The target is the DUF2129 domain-containing protein from Staphylococcaceae.

Target sequence: MLEKRIGIYIYFKQNKFIRQLKRYGHLIYVNKEKKYLLLYIYESDLPQTIEALNALKYVNDVLVSEYPNIKREYGTENFEPKDYRVI

Starting minibinder: STLKLNDPRIRKQLDIIIDILGAIEPALAKKKKKGKGKKKKKEEEDEDDDEDAAVVIKDPEEALEVALDLLRELLA

Modelled complex:
Amino acid sequence: MLEKRIGIYIYFKQNKFIRQLKRYGHLIYVNKEKKYLLLYIYESDLPQTIEALNALKYVNDVLVSEYPNIKREYGTENFEPKDYRVI
Amino acid sequence: STLKLNDPRIRKQLDIIIDILGAIEPALAKKKKKGKGKKKKKEEEDEDDDEDAAVVIKDPEEALEVALDLLRELLA
Repeated sequence: MLEKRIGIYIYFKQNKFIRQLKRYGHLIYVNKEKKYLLLYIYESDLPQTIEALNALKYVNDVLVSEYPNIKREYGTENFEPKDYRVI
Repeated sequence: STLKLNDPRIRKQLDIIIDILGAIEPALAKKKKKGKGKKKKKEEEDEDDDEDAAVVIKDPEEALEVALDLLRELLA
């Protein structure tokens, strides 16, 4: 976890899944009331991590913190899977 | 300077960053407490999930750096 890392926000259905989810990366923060957590992962691990998280039935959404063009990204991101919303 | 606050993506991330920043001081206090007291029986329940705490941070110094980094990316 020493090189370029990216933060991902994982929204989950129940707090009991936090222990499983924290294994996907370096755990930074958990909010049990709002049911999300923040992990940092290697940039090179992002595709496989997102794929694994989307396969989990107890994960509601995964957002990636790298938002290079937040203002008008909808036109560009529509061609990608909804697995993550970064480009 | 407030133009981006109407974007739901920006507001969601900003809310998270604010939540993290607000949790730093309590997490530091909790970390000191666990380093001293009843470590045998209470470690199983207190350390992992906090029985009633809505927010958990294991490494407050790291969480602070991360929150500031995320804020910098968001505002760039």

Every structure and binding effect described here was predicted by computation rather than measured.

Trial 1 made Gln13→Glu, Val66→Ile and Glu73→Arg in the starting binder, the first template. Val66 lay against target Ile28 and Tyr40, while the other two only grazed the surface. The variant was expected to bind more tightly, and it became the template. Glu13 hydrogen-bonded to target Tyr9, Ile66 kept the valine's partners, and Arg73 sat near the like-charged target Lys4. The new hydrogen bond was a plausible source of the gain.

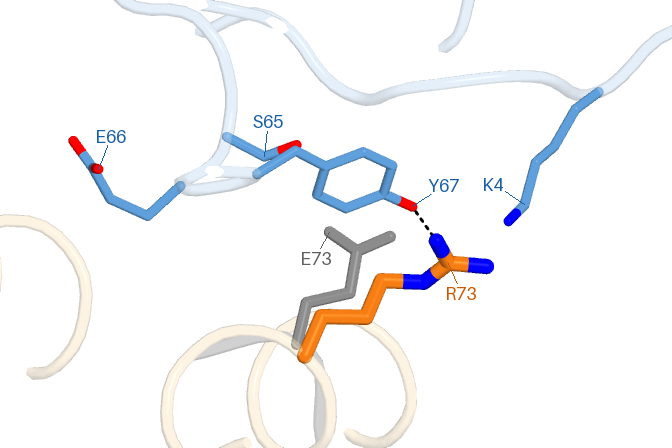
Glu73→Arg near target Lys4, Ser65, Glu66 and Tyr67, with the old side chain gray, the new one orange and target residues blue. These views use one predicted model apiece and draw its polar contacts as dashes; some don't hold up in repeat predictions, and the text doesn't count them.

Trial 2 combined Glu62→Ala, Leu70→Met and Arg73→Glu in binder helix 3. Glu62 had hydrogen-bonded to target His26, and Leu70 had rested on target Tyr40. The mutations left the predicted hold far looser than the template's. No reliable bound arrangement emerged, so the cause was uncertain, although alanine could not have kept the bond to the histidine.

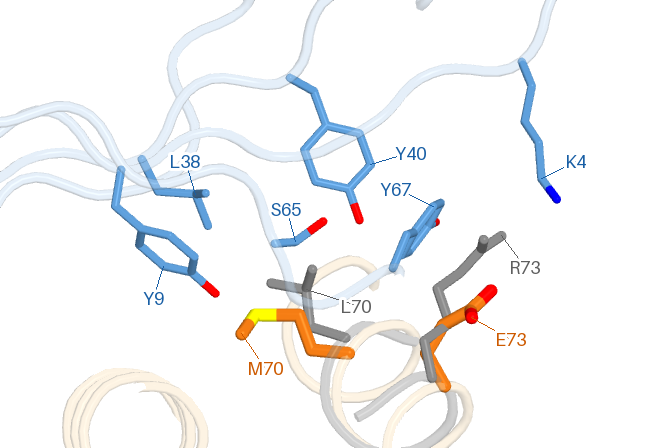
Arg73→Glu and Leu70→Met, laid onto the earlier pose, near target Lys4, Leu38 and Tyr40.

Trial 3 introduced Lys12→Phe, Ile20→Asp and Ala54→Tyr. Lys12 had leaned on target Tyr11 and Leu63, Ile20 on target Tyr29, and loop residue Ala54 had paired backbones with target Lys32. Predicted affinity was far lower than the template's. The complex could not be modelled with confidence, but a charged aspartate against an aromatic ring was one likely liability.

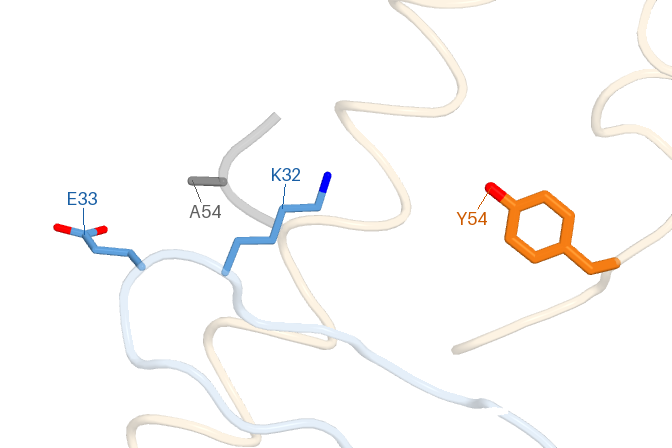
Ala54→Tyr, laid onto the earlier pose, beside target Lys32 and Glu33.

Trial 4 tested Lys12→Val, Glu13→Asn and Ile66→Glu, replacing the side chains that met target Tyr11 and Leu63, Tyr9 and Ser65, and Ile28 and Tyr40, respectively. The computed outcome was no real change in binding, and the template stayed. The binder shifted, with Val12 and Asn13 making little contact, while its Glu66 hydrogen-bonded to target Tyr9, Tyr40 and Ser65. Those bonds may have compensated for the ones lost.

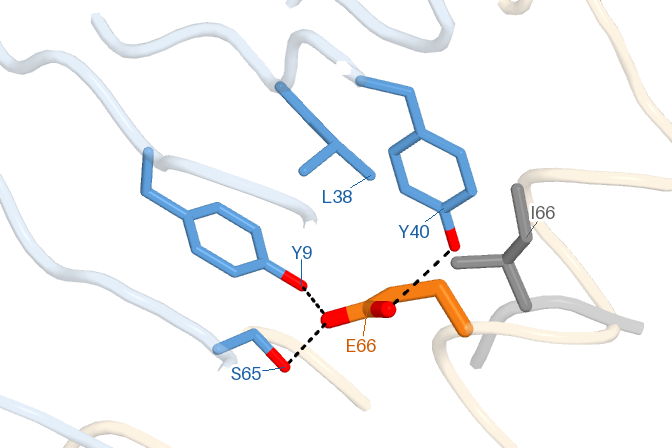
Ile66→Glu, with the old binder laid onto the new pose, among target Tyr9, Leu38, Tyr40 and Ser65.

Trial 5 made Pro26→Lys, Val56→Tyr and Leu64→Tyr. Of these, only loop residue Val56 had a steady partner, target Val30, which it met through both packing and a backbone hydrogen bond. The model showed a gain in affinity, and the variant became the template. Tyr56 kept those contacts and reached target Leu27, suggesting that the ring covered more hydrophobic surface. Binder Lys26 and Tyr64 stayed clear of the target, while binder Arg73 gained a hydrogen bond to target Tyr40.

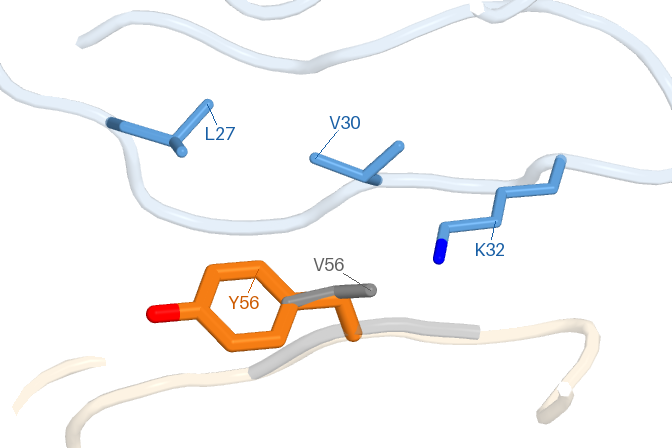
Val56→Tyr beside target Leu27, Val30 and Lys32.

Trial 6 paired Ile17→Leu with Ala23→Asn in binder helix 1. Ile17 had only brushed target Tyr9, and Ala23 had sat against target Tyr29. The pair was a predicted upgrade to binding and was carried forward. Leu17 settled onto Tyr9, and Asn23 added a hydrogen bond to Tyr29, so either could have helped by engaging a tyrosine more fully. Binder Lys12 also formed a salt bridge with target Asp61.

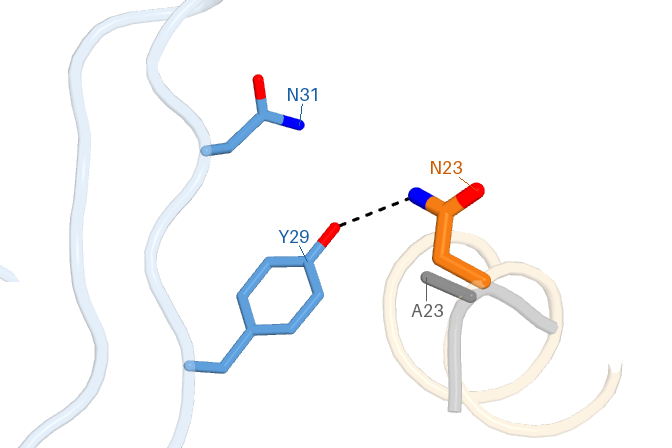
Ala23→Asn beside target Tyr29 and Asn31.

Trial 7 introduced Ile10→Val, Glu13→Gln and Arg73→Glu. Ile10 had touched target Pro68, and Glu13 had hydrogen-bonded to target Tyr9 and the backbone of target Glu66. Arg73 had bonded to target Arg5, Tyr40 and Glu66. This variant was expected to bind more weakly than the template. Val10 lost contact, and Gln13 exchanged the glutamate's hydrogen bonds for one to the target Val64 backbone. A new salt bridge from Glu73 to target Lys4 apparently did not cover the losses.

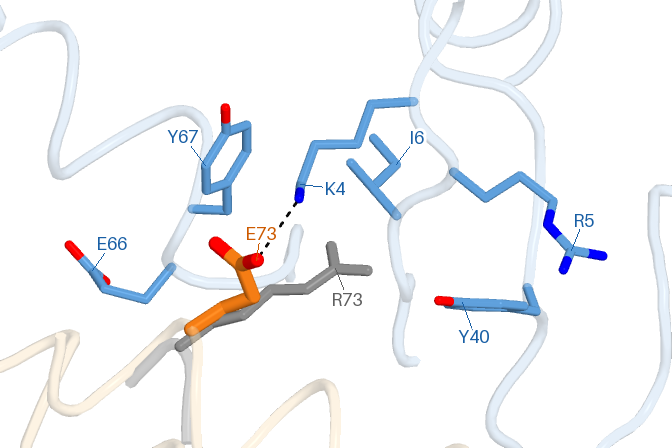
Arg73→Glu near target Lys4, Arg5, Tyr40 and Glu66.

Trial 8 combined Ala53→Glu, Leu70→Gln and Arg73→Phe. Ala53 had skimmed target Lys32, Leu70 had covered target Gly7 and Leu38, and Arg73 had held its polar contacts. The mutations loosened the modelled hold on the target. Glu53 remained peripheral, Gln70 hydrogen-bonded to target Tyr9 and Tyr40, and Phe73 lay on target Glu66, Tyr67 and Pro68. The new bonds may have been a poor exchange for leucine's nonpolar fit.

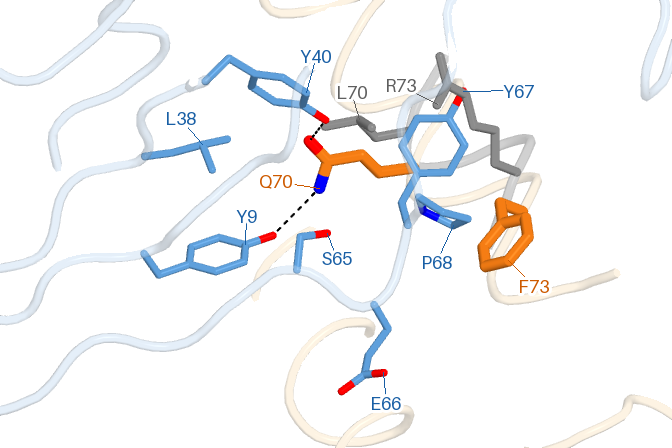
Arg73→Phe and Leu70→Gln, with the old binder laid onto the new pose, near target Tyr9, Tyr40, Tyr67 and Pro68.

Trial 9 tested Asp15→Asn, Ala54→Pro and Arg73→Glu. Asp15 had no regular partner, Ala54 had bonded to the target Lys32 backbone, and Arg73 had reached target Arg5, Tyr40 and Glu66. Computed affinity was similar to that of the template, which was retained. Pro54 preserved the backbone bond, while Glu73 merely rested on target Tyr67. The arginine's contacts thus seemed dispensable, pointing to the accompanying mutations in trials 2 and 7.

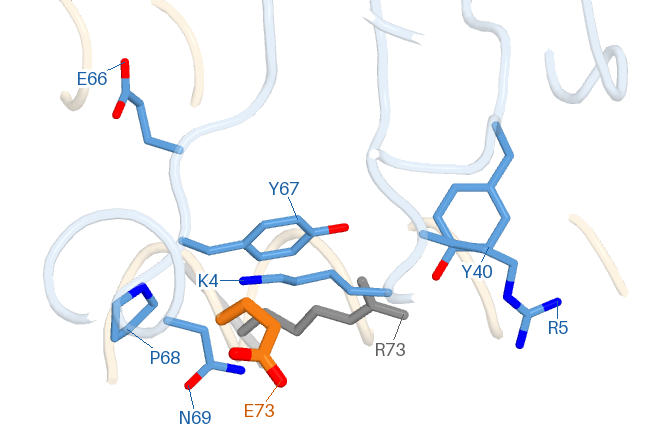
Arg73→Glu near target Arg5, Tyr40, Glu66 and Tyr67.

Trial 10 made Lys4→Ile, Ile16→Trp and Tyr56→Phe. Binder Lys4 had been free of the target, Ile16 had nestled against target Tyr9 and Tyr36, and Tyr56 against target Leu27 and Val30. The predicted outcome was a loss of binding. Trp16 added contacts with target Tyr11 and Leu63, and Phe56 kept the tyrosine's partners. Apart from a lost hydrogen bond between binder Arg9 and target Tyr67, the contacts offered little explanation.

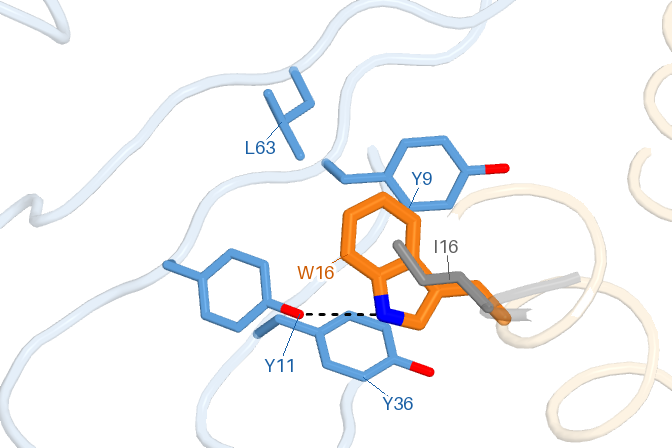
Ile16→Trp among target Tyr9, Tyr11, Tyr36 and Leu63.

Trial 11 introduced Glu13→Gln, Ala54→Glu and Leu70→Met, at positions facing target Tyr9, Lys32, and Gly7 and Leu38, respectively. The model showed a loss in affinity relative to the template. Glu54 kept the backbone bond and Met70 spread onto target Tyr9 and Tyr40, but Gln13 again failed to bond to Tyr9. Binder Lys12 also lost its salt bridge. The resemblance to trial 7 suggested that glutamate was the better acceptor for the tyrosine hydroxyl.

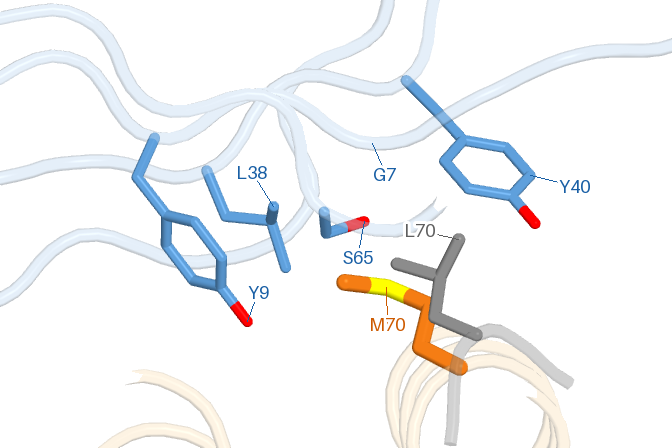
Leu70→Met among target Gly7, Tyr9, Leu38 and Tyr40.

Trial 12 combined Asp7→Asn, Lys12→Arg and Gly37→Lys. Asp7 had grazed target Lys71, Lys12 had bridged to target Asp61 while lying on Leu63, and Gly37 had no steady contact. The set was a predicted upgrade to binding and became the template. Arg12 kept the lysine's partners, neither Asn7 nor Lys37 engaged the target, and binder Leu74 came to rest on target Glu66. Arginine may have paired better with the aspartate, though the contacts did not establish this.

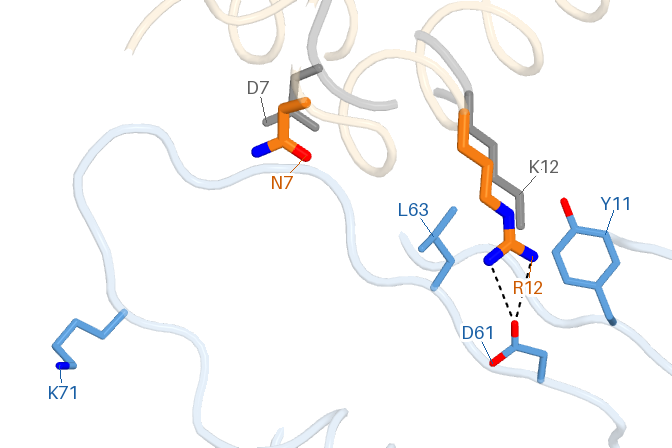
Lys12→Arg and Asp7→Asn near target Tyr11, Asp61, Leu63 and Lys71.

Trial 13 tested Ser1→Arg, Arg12→Met and Ile20→Thr. Ser1 had been unengaged, Arg12 had paired with target Asp61, and Ile20 had touched target Tyr29 and Tyr36. The variant was expected to bind far more weakly than the template. Met12 still met target Leu63 but could not form the salt bridge, and the smaller, more polar Thr20 no longer reached Tyr36. Either loss could have contributed.

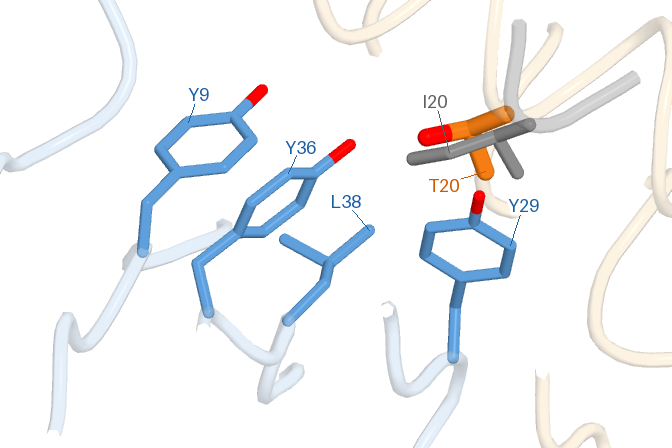
Ile20→Thr among target Tyr9, Tyr29, Tyr36 and Leu38.

Trial 14 made Ala54→Val, Tyr56→Lys and Leu70→Val. Ala54 had bonded to target Lys32, Tyr56 had covered target Leu27 and Val30, and Leu70 target Gly7 and Leu38. The mutations left the predicted hold far looser. The loop's backbone bonds survived, but Lys56 gave up Leu27 and brought its positive charge near Lys32, while Val70 hardly reached the target. Repulsion and reduced packing probably acted together.

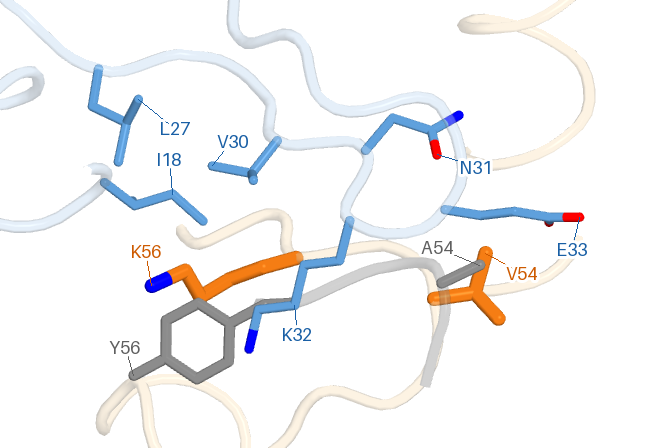
Tyr56→Lys and Ala54→Val near target Leu27, Val30, Lys32 and Glu33.

Trial 15 introduced Arg12→Trp, Glu13→Ile and Ala63→Met. Arg12 and Glu13 had made polar bonds to target Asp61 and Tyr9, and Ala63 had lightly touched target Ile28. Computed affinity was far lower than the template's. No dependable complex was obtained, but neither tryptophan nor isoleucine could have supplied the charge it replaced.

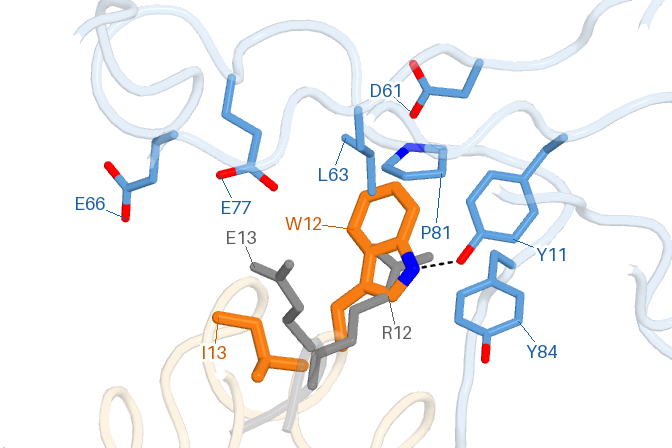
Arg12→Trp and Glu13→Ile near target Tyr11, Asp61, Leu63 and Glu66.

Trial 16 combined Arg9→Ser, Asp19→Trp and Glu62→Ser. Arg9 had lain on target Leu63 and bonded to the target Val64 backbone, Asp19 had bridged to target Lys34, and Glu62 had bonded to target His26. The predicted outcome was a large loss of binding. The binder's placement was too uncertain to read contacts from, although removing polar anchors from both helices was a reasonable explanation.

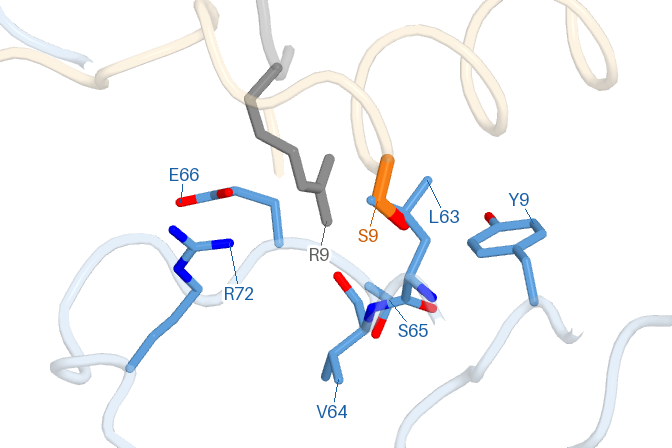
Arg9→Ser, laid onto the earlier pose, near target Leu63, Val64 and Ser65.

Trial 17 tested Ile20→Trp, Ala53→Asp and Tyr56→Ile. Ile20 had met target Tyr29 and Tyr36, Ala53 had skimmed target Lys32, and Tyr56 had lain on target Leu27 and Val30. The model showed a large loss in affinity relative to the template. The binder moved, Trp20 traded Tyr36 for target Leu38, and Ile56 missed Leu27. Binder Leu70 also left target Gly7 and Leu38, suggesting that the bulky tryptophan displaced neighboring contacts.

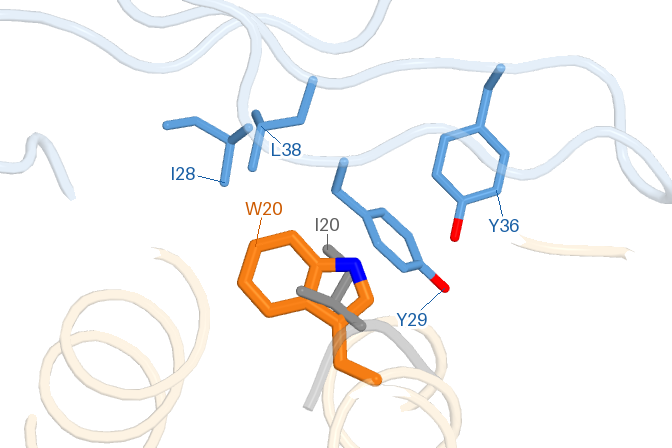
Ile20→Trp, with the old binder laid onto the new pose, among target Ile28, Tyr29, Tyr36 and Leu38.

The best design was the template from trial 12, which also carried the mutations of trials 1, 5 and 6. It had a confidently modelled interface and was predicted to bind far better than the starting binder.

Final sequence: STLKLNNPRIRRELDILIDILGNIEKALAKKKKKGKKKKKKKEEEDEDDDEDAAVYIKDPEEAYEIALDLLRRLLA

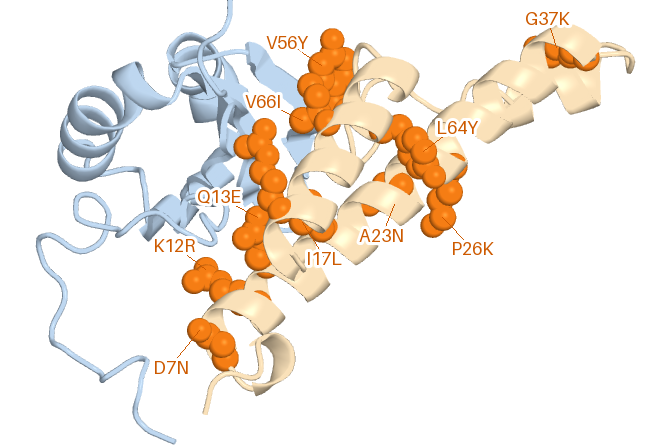
The final complex, with the target pale blue, the binder pale orange and side chains that differ from the start as orange spheres.

The predictions favored a binder that covered the target's tyrosine-rich strands with medium-sized aliphatic side chains: Ile16 on target Tyr9 and Tyr36, Ile20 on Tyr29 and Tyr36, Ile66 on Ile28 and Tyr40, and Leu70 on Gly7 and Leu38. Around these, they favored binder Arg12 opposite target Asp61, Glu13 at Tyr9, Asp19 at Lys34, Asn23 at Tyr29 and Glu62 at His26, with Arg9 along Leu63 and Val64. In the binder loop, they favored backbone pairing with target Val30 and Lys32, alanine or proline at position 54, and a tyrosine at 56 reaching target Leu27.

Binder positions 66 and 73 appeared more tolerant, each accepting glutamate in one combination. The predictions disfavored variants with aromatic residues at binder positions 12 or 16, glutamine at 13, lysine at 56, or any tested replacement of Ile20, Glu62 or Leu70. Because mutations always came in groups, these preferences remained inferences, but they suggested that a close fit and well-placed polar partners mattered more than added bulk.